Mutations in a minibinder designed against FliS

The target is the flagellar secretion chaperone FliS from Armatimonadota.

Target sequence: MSLSSPYNQYQRTAVETANPTRLVIMLYDGAIRFLNQVIPAIQAKDYEKKGIYIVKAQMIVAHLQNTLDHTAGGSVAKSLDNIYTRMYHTLTEANLQDAPAKIEEVIYALRELREAWVEVDRQCQASKAPASITTETRSQDVSLRRIAA

Starting binder sequence: MSDFDDRDSSFTREDLIELANYGFRSYIRNYDDGSPEIFEELSRRLVRISDIDDPEERREELKELLEDAKEAAAAGSGKLIEEFARALELILDD

Backbone model:
Amino acid sequence: MSLSSPYNQYQRTAVETANPTRLVIMLYDGAIRFLNQVIPAIQAKDYEKKGIYIVKAQMIVAHLQNTLDHTAGGSVAKSLDNIYTRMYHTLTEANLQDAPAKIEEVIYALRELREAWVEVDRQCQASKAPASITTETRSQDVSLRRIAA
Amino acid sequence: MSDFDDRDSSFTREDLIELANYGFRSYIRNYDDGSPEIFEELSRRLVRISDIDDPEERREELKELLEDAKEAAAAGSGKLIEEFARALELILDD
């Protein structure tokens, strides 16, 4: 009978099962919450509130971007980094131009990525059939072309 | 230049799921620098808090979690806990 596994084995398992996905989802929700305040601020000509909420959303986007591991990630990490860079730039343009449509583009992209994180979270929670969801979703369901360089 | 023409950066839903999957792993890698037990405890509390239905109760629990994360970071628990606390600050910002 094996009395114990190595302590490193338990620590590695705990880290691998620790689920920061909820933190990432909450960060996305925070950015969306701030950006939902921007459009009515533009309409009310409350430019101070508009600027404050855009910056708060940009701080969240920058945090997400800064947590990427480019050493391990190759083209996937680069693609996600580019998406966050474009979100940041689009928000800067929206701030300068008072452009609600640009805010809506970033919200849409955040919601699409959030859904993917929710799916990752569901797969981490499920013990039976983690990959039952097929990838038959067509590319036009997700449009990031307006944000990508 | 063609700032508007970017055929190579079009993403499918499968691509987004893989990007989110990879982003999850990247986030874990940044955390893998020295505090697995503290991170596990904080992360489990966060999951429980995120399931609270009452937004005001959830917010109060997040504030308590943030204070505990800050205390752990101040005690030298490492970058993993510092980044966790920073994320909570951003989420709780009004």

All structures and effects on binding described here are computational predictions, not measurements.

1. The first mutant, A87->I + D93->E, is predicted to bind less well than the starting design. In the binder's fourth helix, I87 keeps alanine's contacts with target L23 and L27 but exchanges H63 for M26. Near the C-terminus, the longer E93 hydrogen-bonds to target Y53, giving up a salt bridge to K56 and a backbone hydrogen bond to R33. The binder also shifts, and neither mutation can be blamed alone.

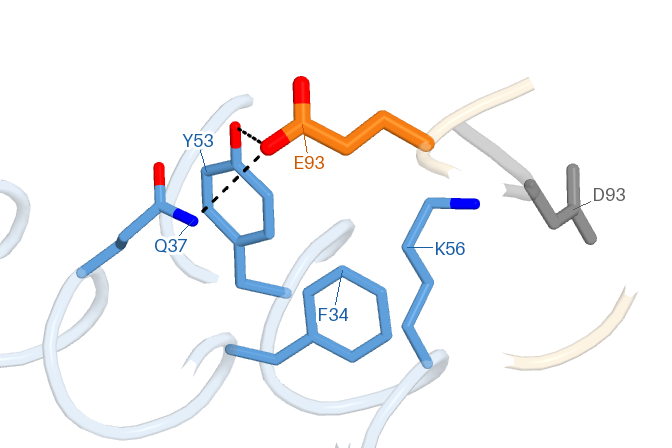
D93->E near target F34, Y53 and K56, with the old binder overlaid on the new pose, the old side chain gray, the new one orange and target residues blue. Dashes in these pictures mark polar contacts in a single prediction; the discussion ignores those that don't recur across predictions.

2. N21->L + G23->E is computed to be unfavorable for binding. Both positions, in the first helix, initially only graze the target. L21 now meets target C124 and E23 hydrogen-bonds to the backbone of D69, but the binder moves and loses hydrophobic contacts with target L23, L80 and A116. One possibility is that a charged side chain fits poorly where glycine lay near target L80 and W117.

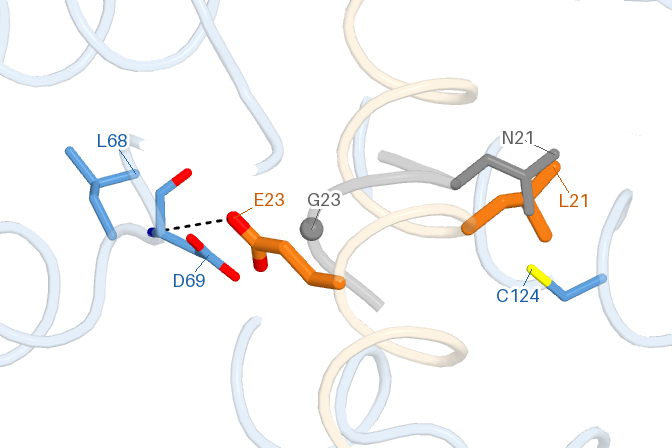
N21->L + G23->E with target L68, D69 and C124, the old binder overlaid on the new pose.

3. For A87->E + L90->M, the predicted verdict is a large loss. E87 adds a hydrogen bond to target H63, while M90, in the same helix, loses leucine's contact with M59, and the pose changes. Placing a carboxylate against target L23 and L27 is plausibly costly, although the methionine may also contribute.

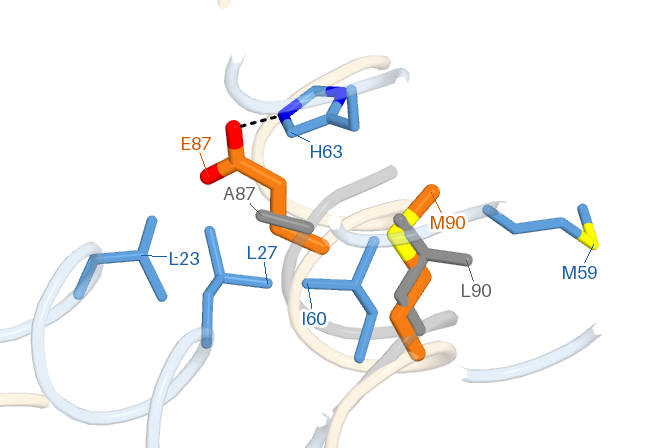
A87->E + L90->M among target L23, L27, M59, I60 and H63.

4. S9->G + E83->N appears in the model to enhance binding. Binder position 9, in the N-terminal loop, makes no stable target contact in either form. In the fourth helix, E83 rests against target H63, whereas the shorter, neutral N83 only brushes it. No new contact explains the gain, which cannot be assigned to either mutation. This mutant becomes the working design.

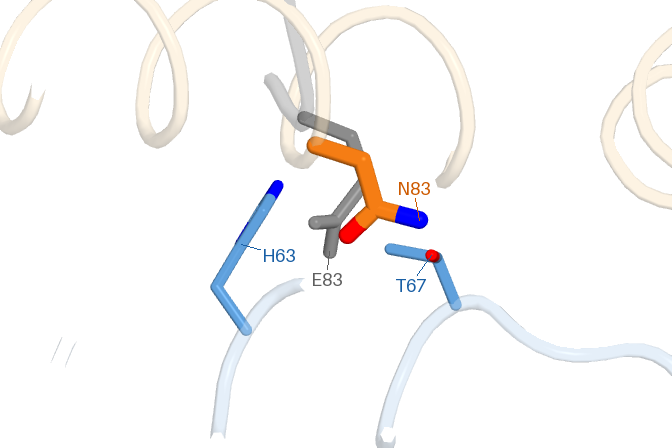
E83->N beside target H63 and T67.

5. F39->I is predicted to be unfavorable for binding. This second-helix position has no persistent target contact in either the working design or the mutant, so the contacts do not explain the result. The β-branched isoleucine may suit the binder's own helix less well.

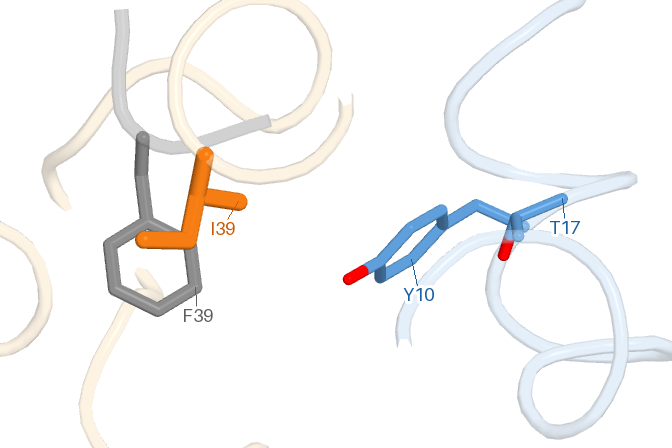
F39->I with target Y10 and T17.

6. With N83->L, the computed verdict is a large loss. Asparagine makes only glancing contact with target H63, yet with leucine no reliable binding pose emerges. There are thus no new contacts to interpret, though a preference for a polar residue here would fit all three side chains tried.

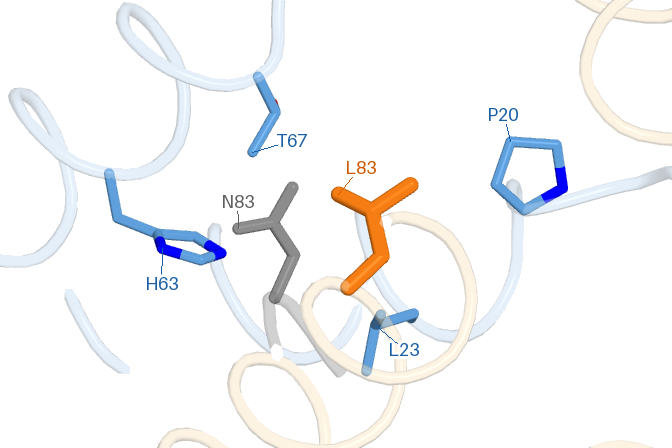
N83->L overlaid on the earlier design's pose, near target P20, L23, H63 and T67.

7. The modeled mutation L16->I appears to impair binding. In the first helix, leucine scarcely reaches target A116, while isoleucine lies against E112, L113 and A116. A salt bridge from binder R13 to target E119 disappears, but the cause of the decline is uncertain. More contact evidently need not mean a better design.

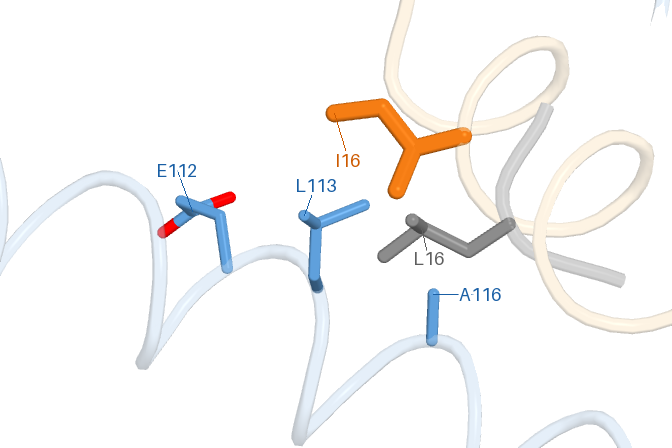
L16->I against target E112, L113 and A116, the old binder overlaid on the new pose.

8. L46->F + D93->G is predicted to be strongly unfavorable for binding. In the second helix, F46 retains target M26 but loses L23. G93 keeps only a backbone hydrogen bond to target K56, where aspartate offered a salt bridge and also touched F34. The binder shifts, and its S50 and D51 release target R22. Either the bulkier ring or the missing charge could be responsible.

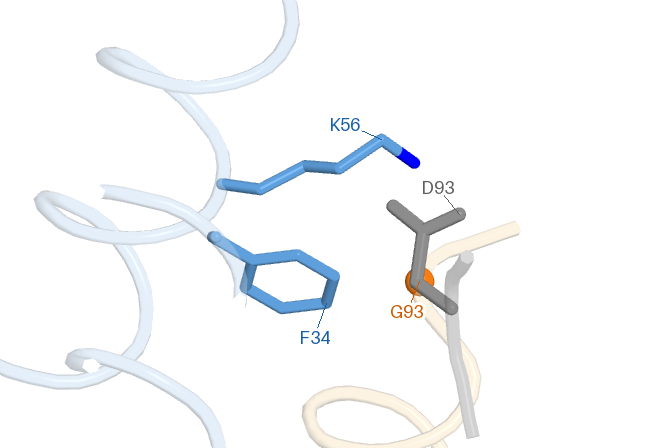
D93->G near target F34 and K56.

9. For S50->M, the predicted verdict is a loss. This second-helix serine hydrogen-bonds to target R22, whereas methionine settles against M26, and the neighboring salt bridge from binder D51 to R22 also goes. The added hydrophobic contact seems a poor trade for polar partners to the arginine.

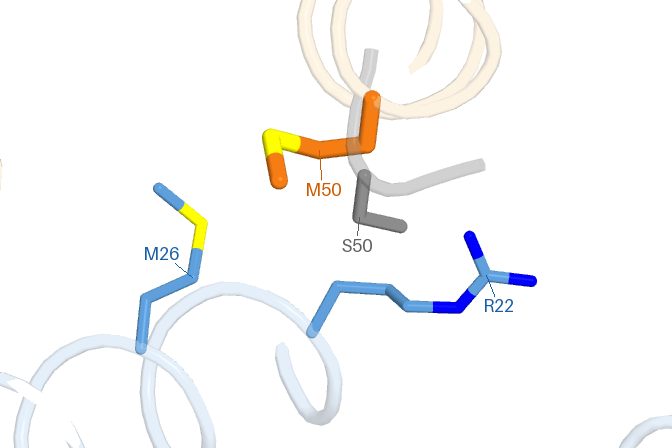
S50->M beside target R22 and M26.

10. A20->G appears to leave modeled binding essentially unchanged. The first-helix alanine rests on target W117, while glycine only skims W117 and V120, and the binder repositions. The methyl group seems dispensable, but the working design retains it.

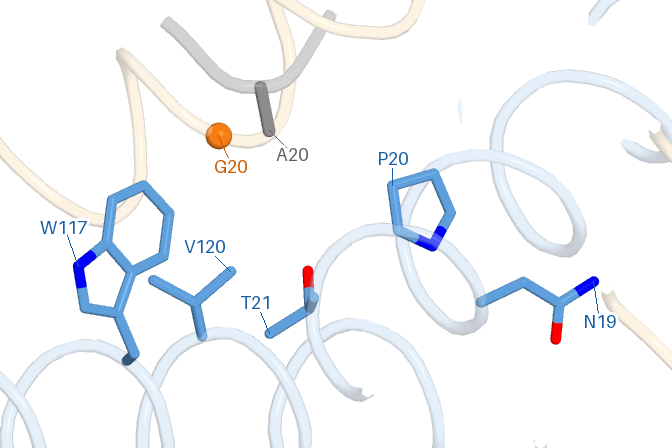
A20->G near target P20, W117 and V120.

11. L19->M is computed to be favorable for binding. From the first helix, leucine contacts target V76 and L80; methionine keeps both and extends to S79 and I83. Its longer, flexible side chain probably covers this largely hydrophobic surface more fully. Binder F39 also regains contact with target P20. The gain comes despite lost salt bridges to target R22 and E119, suggesting that neither is essential. This mutant becomes the working design.

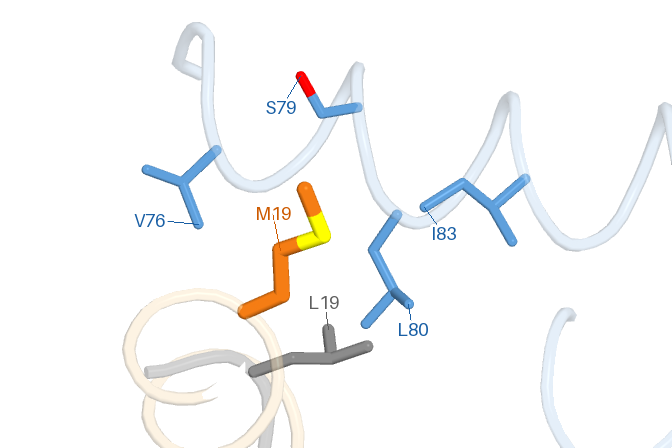
L19->M against target V76, S79, L80 and I83, the old binder overlaid on the new pose.

12. With R86->M, the predicted verdict is a large loss. Both side chains lie against target H63 from the fourth helix, so the local contact does not explain it. Elsewhere, binder S26 and N30 lose contacts with the target's T67–D69 segment. Arginine's charge or reach may help to maintain the overall arrangement.

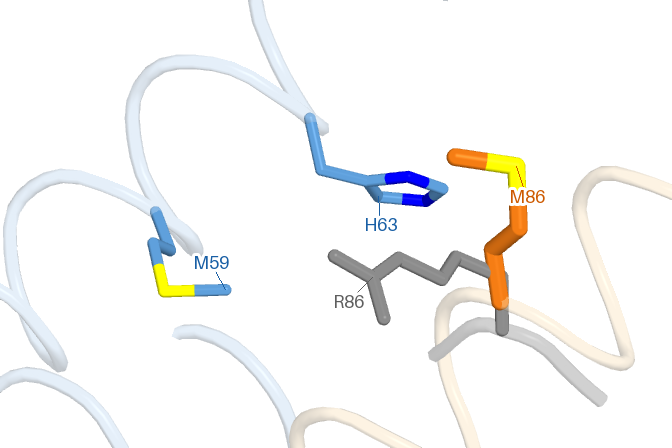
R86->M near target M59 and H63.

13. The modeled pair M1->L + A87->V appears to weaken binding. The binder's N-terminal residue loses its contact with target Y108. V87 touches the same target leucines as alanine, L23 and L27, but the pose shifts and binder F24 leaves N19 and P20. Every larger residue tried at position 87 accompanies a shift and a decline, suggesting limited room, although none is tested alone.

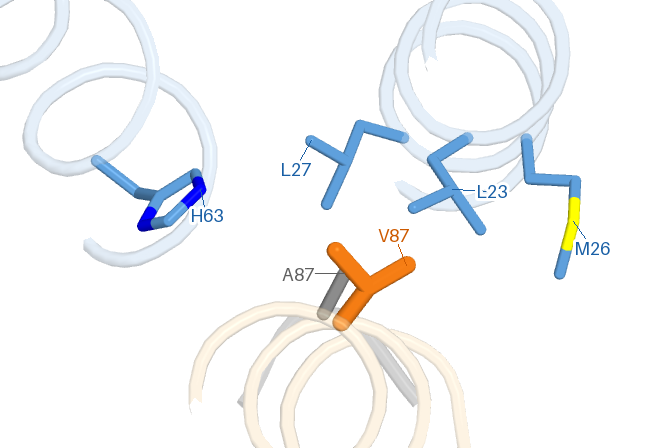
A87->V among target L23, M26, L27 and H63.

14. F24->L is predicted to be roughly neutral for binding. In the first helix, leucine preserves the contacts with target P20, T21 and W117 but not those with N19, V120 and C124. The salt bridge to target E119 returns, while binder N30 loses its hydrogen bonds to the backbone of T67 and L68. An aromatic ring seems unnecessary here, though the working design keeps it.

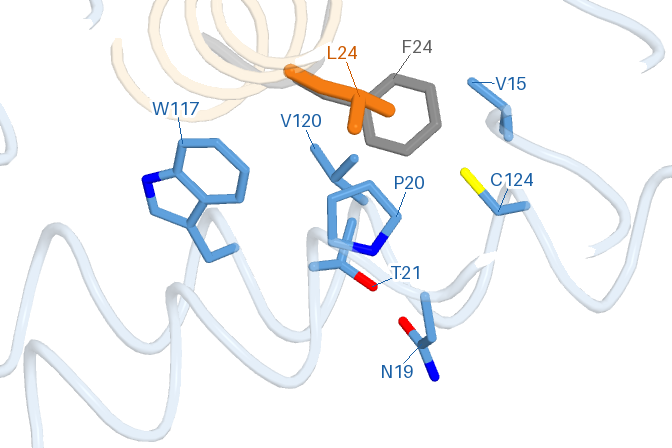
F24->L among target N19, P20, T21, W117, V120 and C124.

15. For D94->N, the computed verdict is a loss. The binder's last residue moves from marginal contact with target Y53 and K56 to equally faint contact with F34, and binder M1 leaves target Y108. Removing a negative charge near the lysine may matter, but such weak contacts offer little evidence.

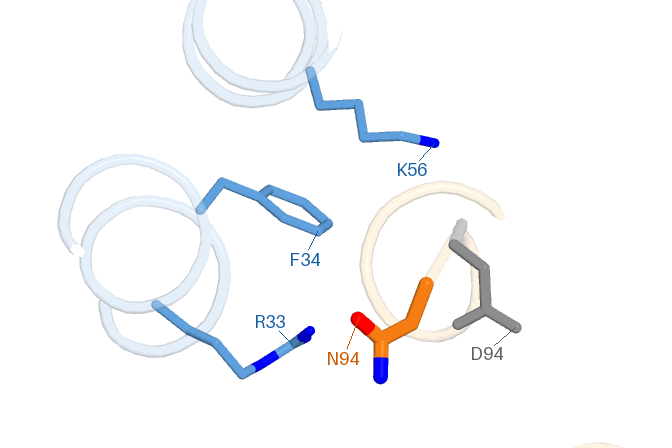
D94->N near target R33, F34 and K56.

16. L90->V appears in the model to impair binding severely. Leucine spans target M59, I60 and H63 from the fourth helix, whereas the shorter valine reaches only I60. Since this mutation stands alone, it suggests that leucine's reach and shape matter, consistent with the loss of M59 contact in the earlier mutant containing M90.

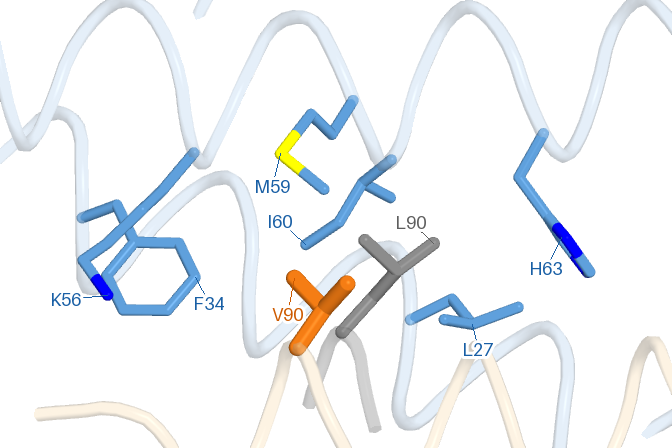
L90->V near target M59, I60 and H63.

The best design carries S9->G + L19->M + E83->N. It is predicted to bind far better than the starting design, with a confidently modeled interface.

Final binder sequence: MSDFDDRDGSFTREDLIEMANYGFRSYIRNYDDGSPEIFEELSRRLVRISDIDDPEERREELKELLEDAKEAAAAGSGKLIENFARALELILDD

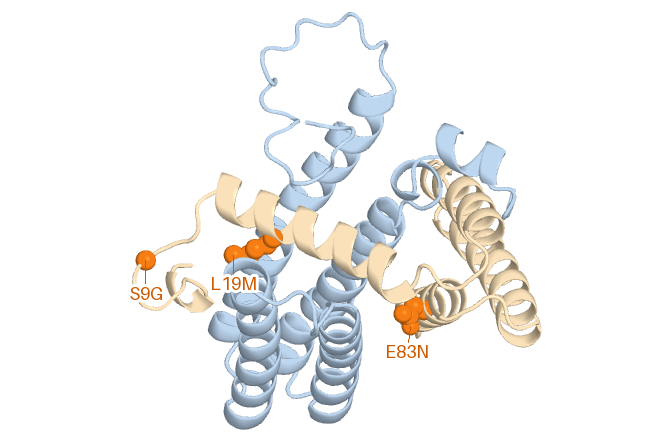
The final complex, with the target pale blue, the binder pale orange and side chains that differ from the start as orange spheres.

The predictions favor a binder that covers two largely hydrophobic regions of FliS with well-fitted side chains. On the first helix, methionine is preferred to leucine at position 19, against target V76, S79, L80 and I83, while position 24 accepts phenylalanine or leucine against P20, T21 and W117. On the fourth helix, L90 spans target M59, I60 and H63, and A87 and I91 join the second helix's L46 in covering L23, M26 and L27.

Around these regions, the models favor polar binder residues: N83 and R86 near target H63, serine at position 50 near R22, and aspartates at 93 and 94 near K56. The changes best avoided are shortening L90, making positions 50, 83 or 86 hydrophobic, and introducing isoleucine at 16 or 39. On the weaker evidence of paired mutations, the predictions also disfavor enlarging G23, L46 or A87 and replacing D93.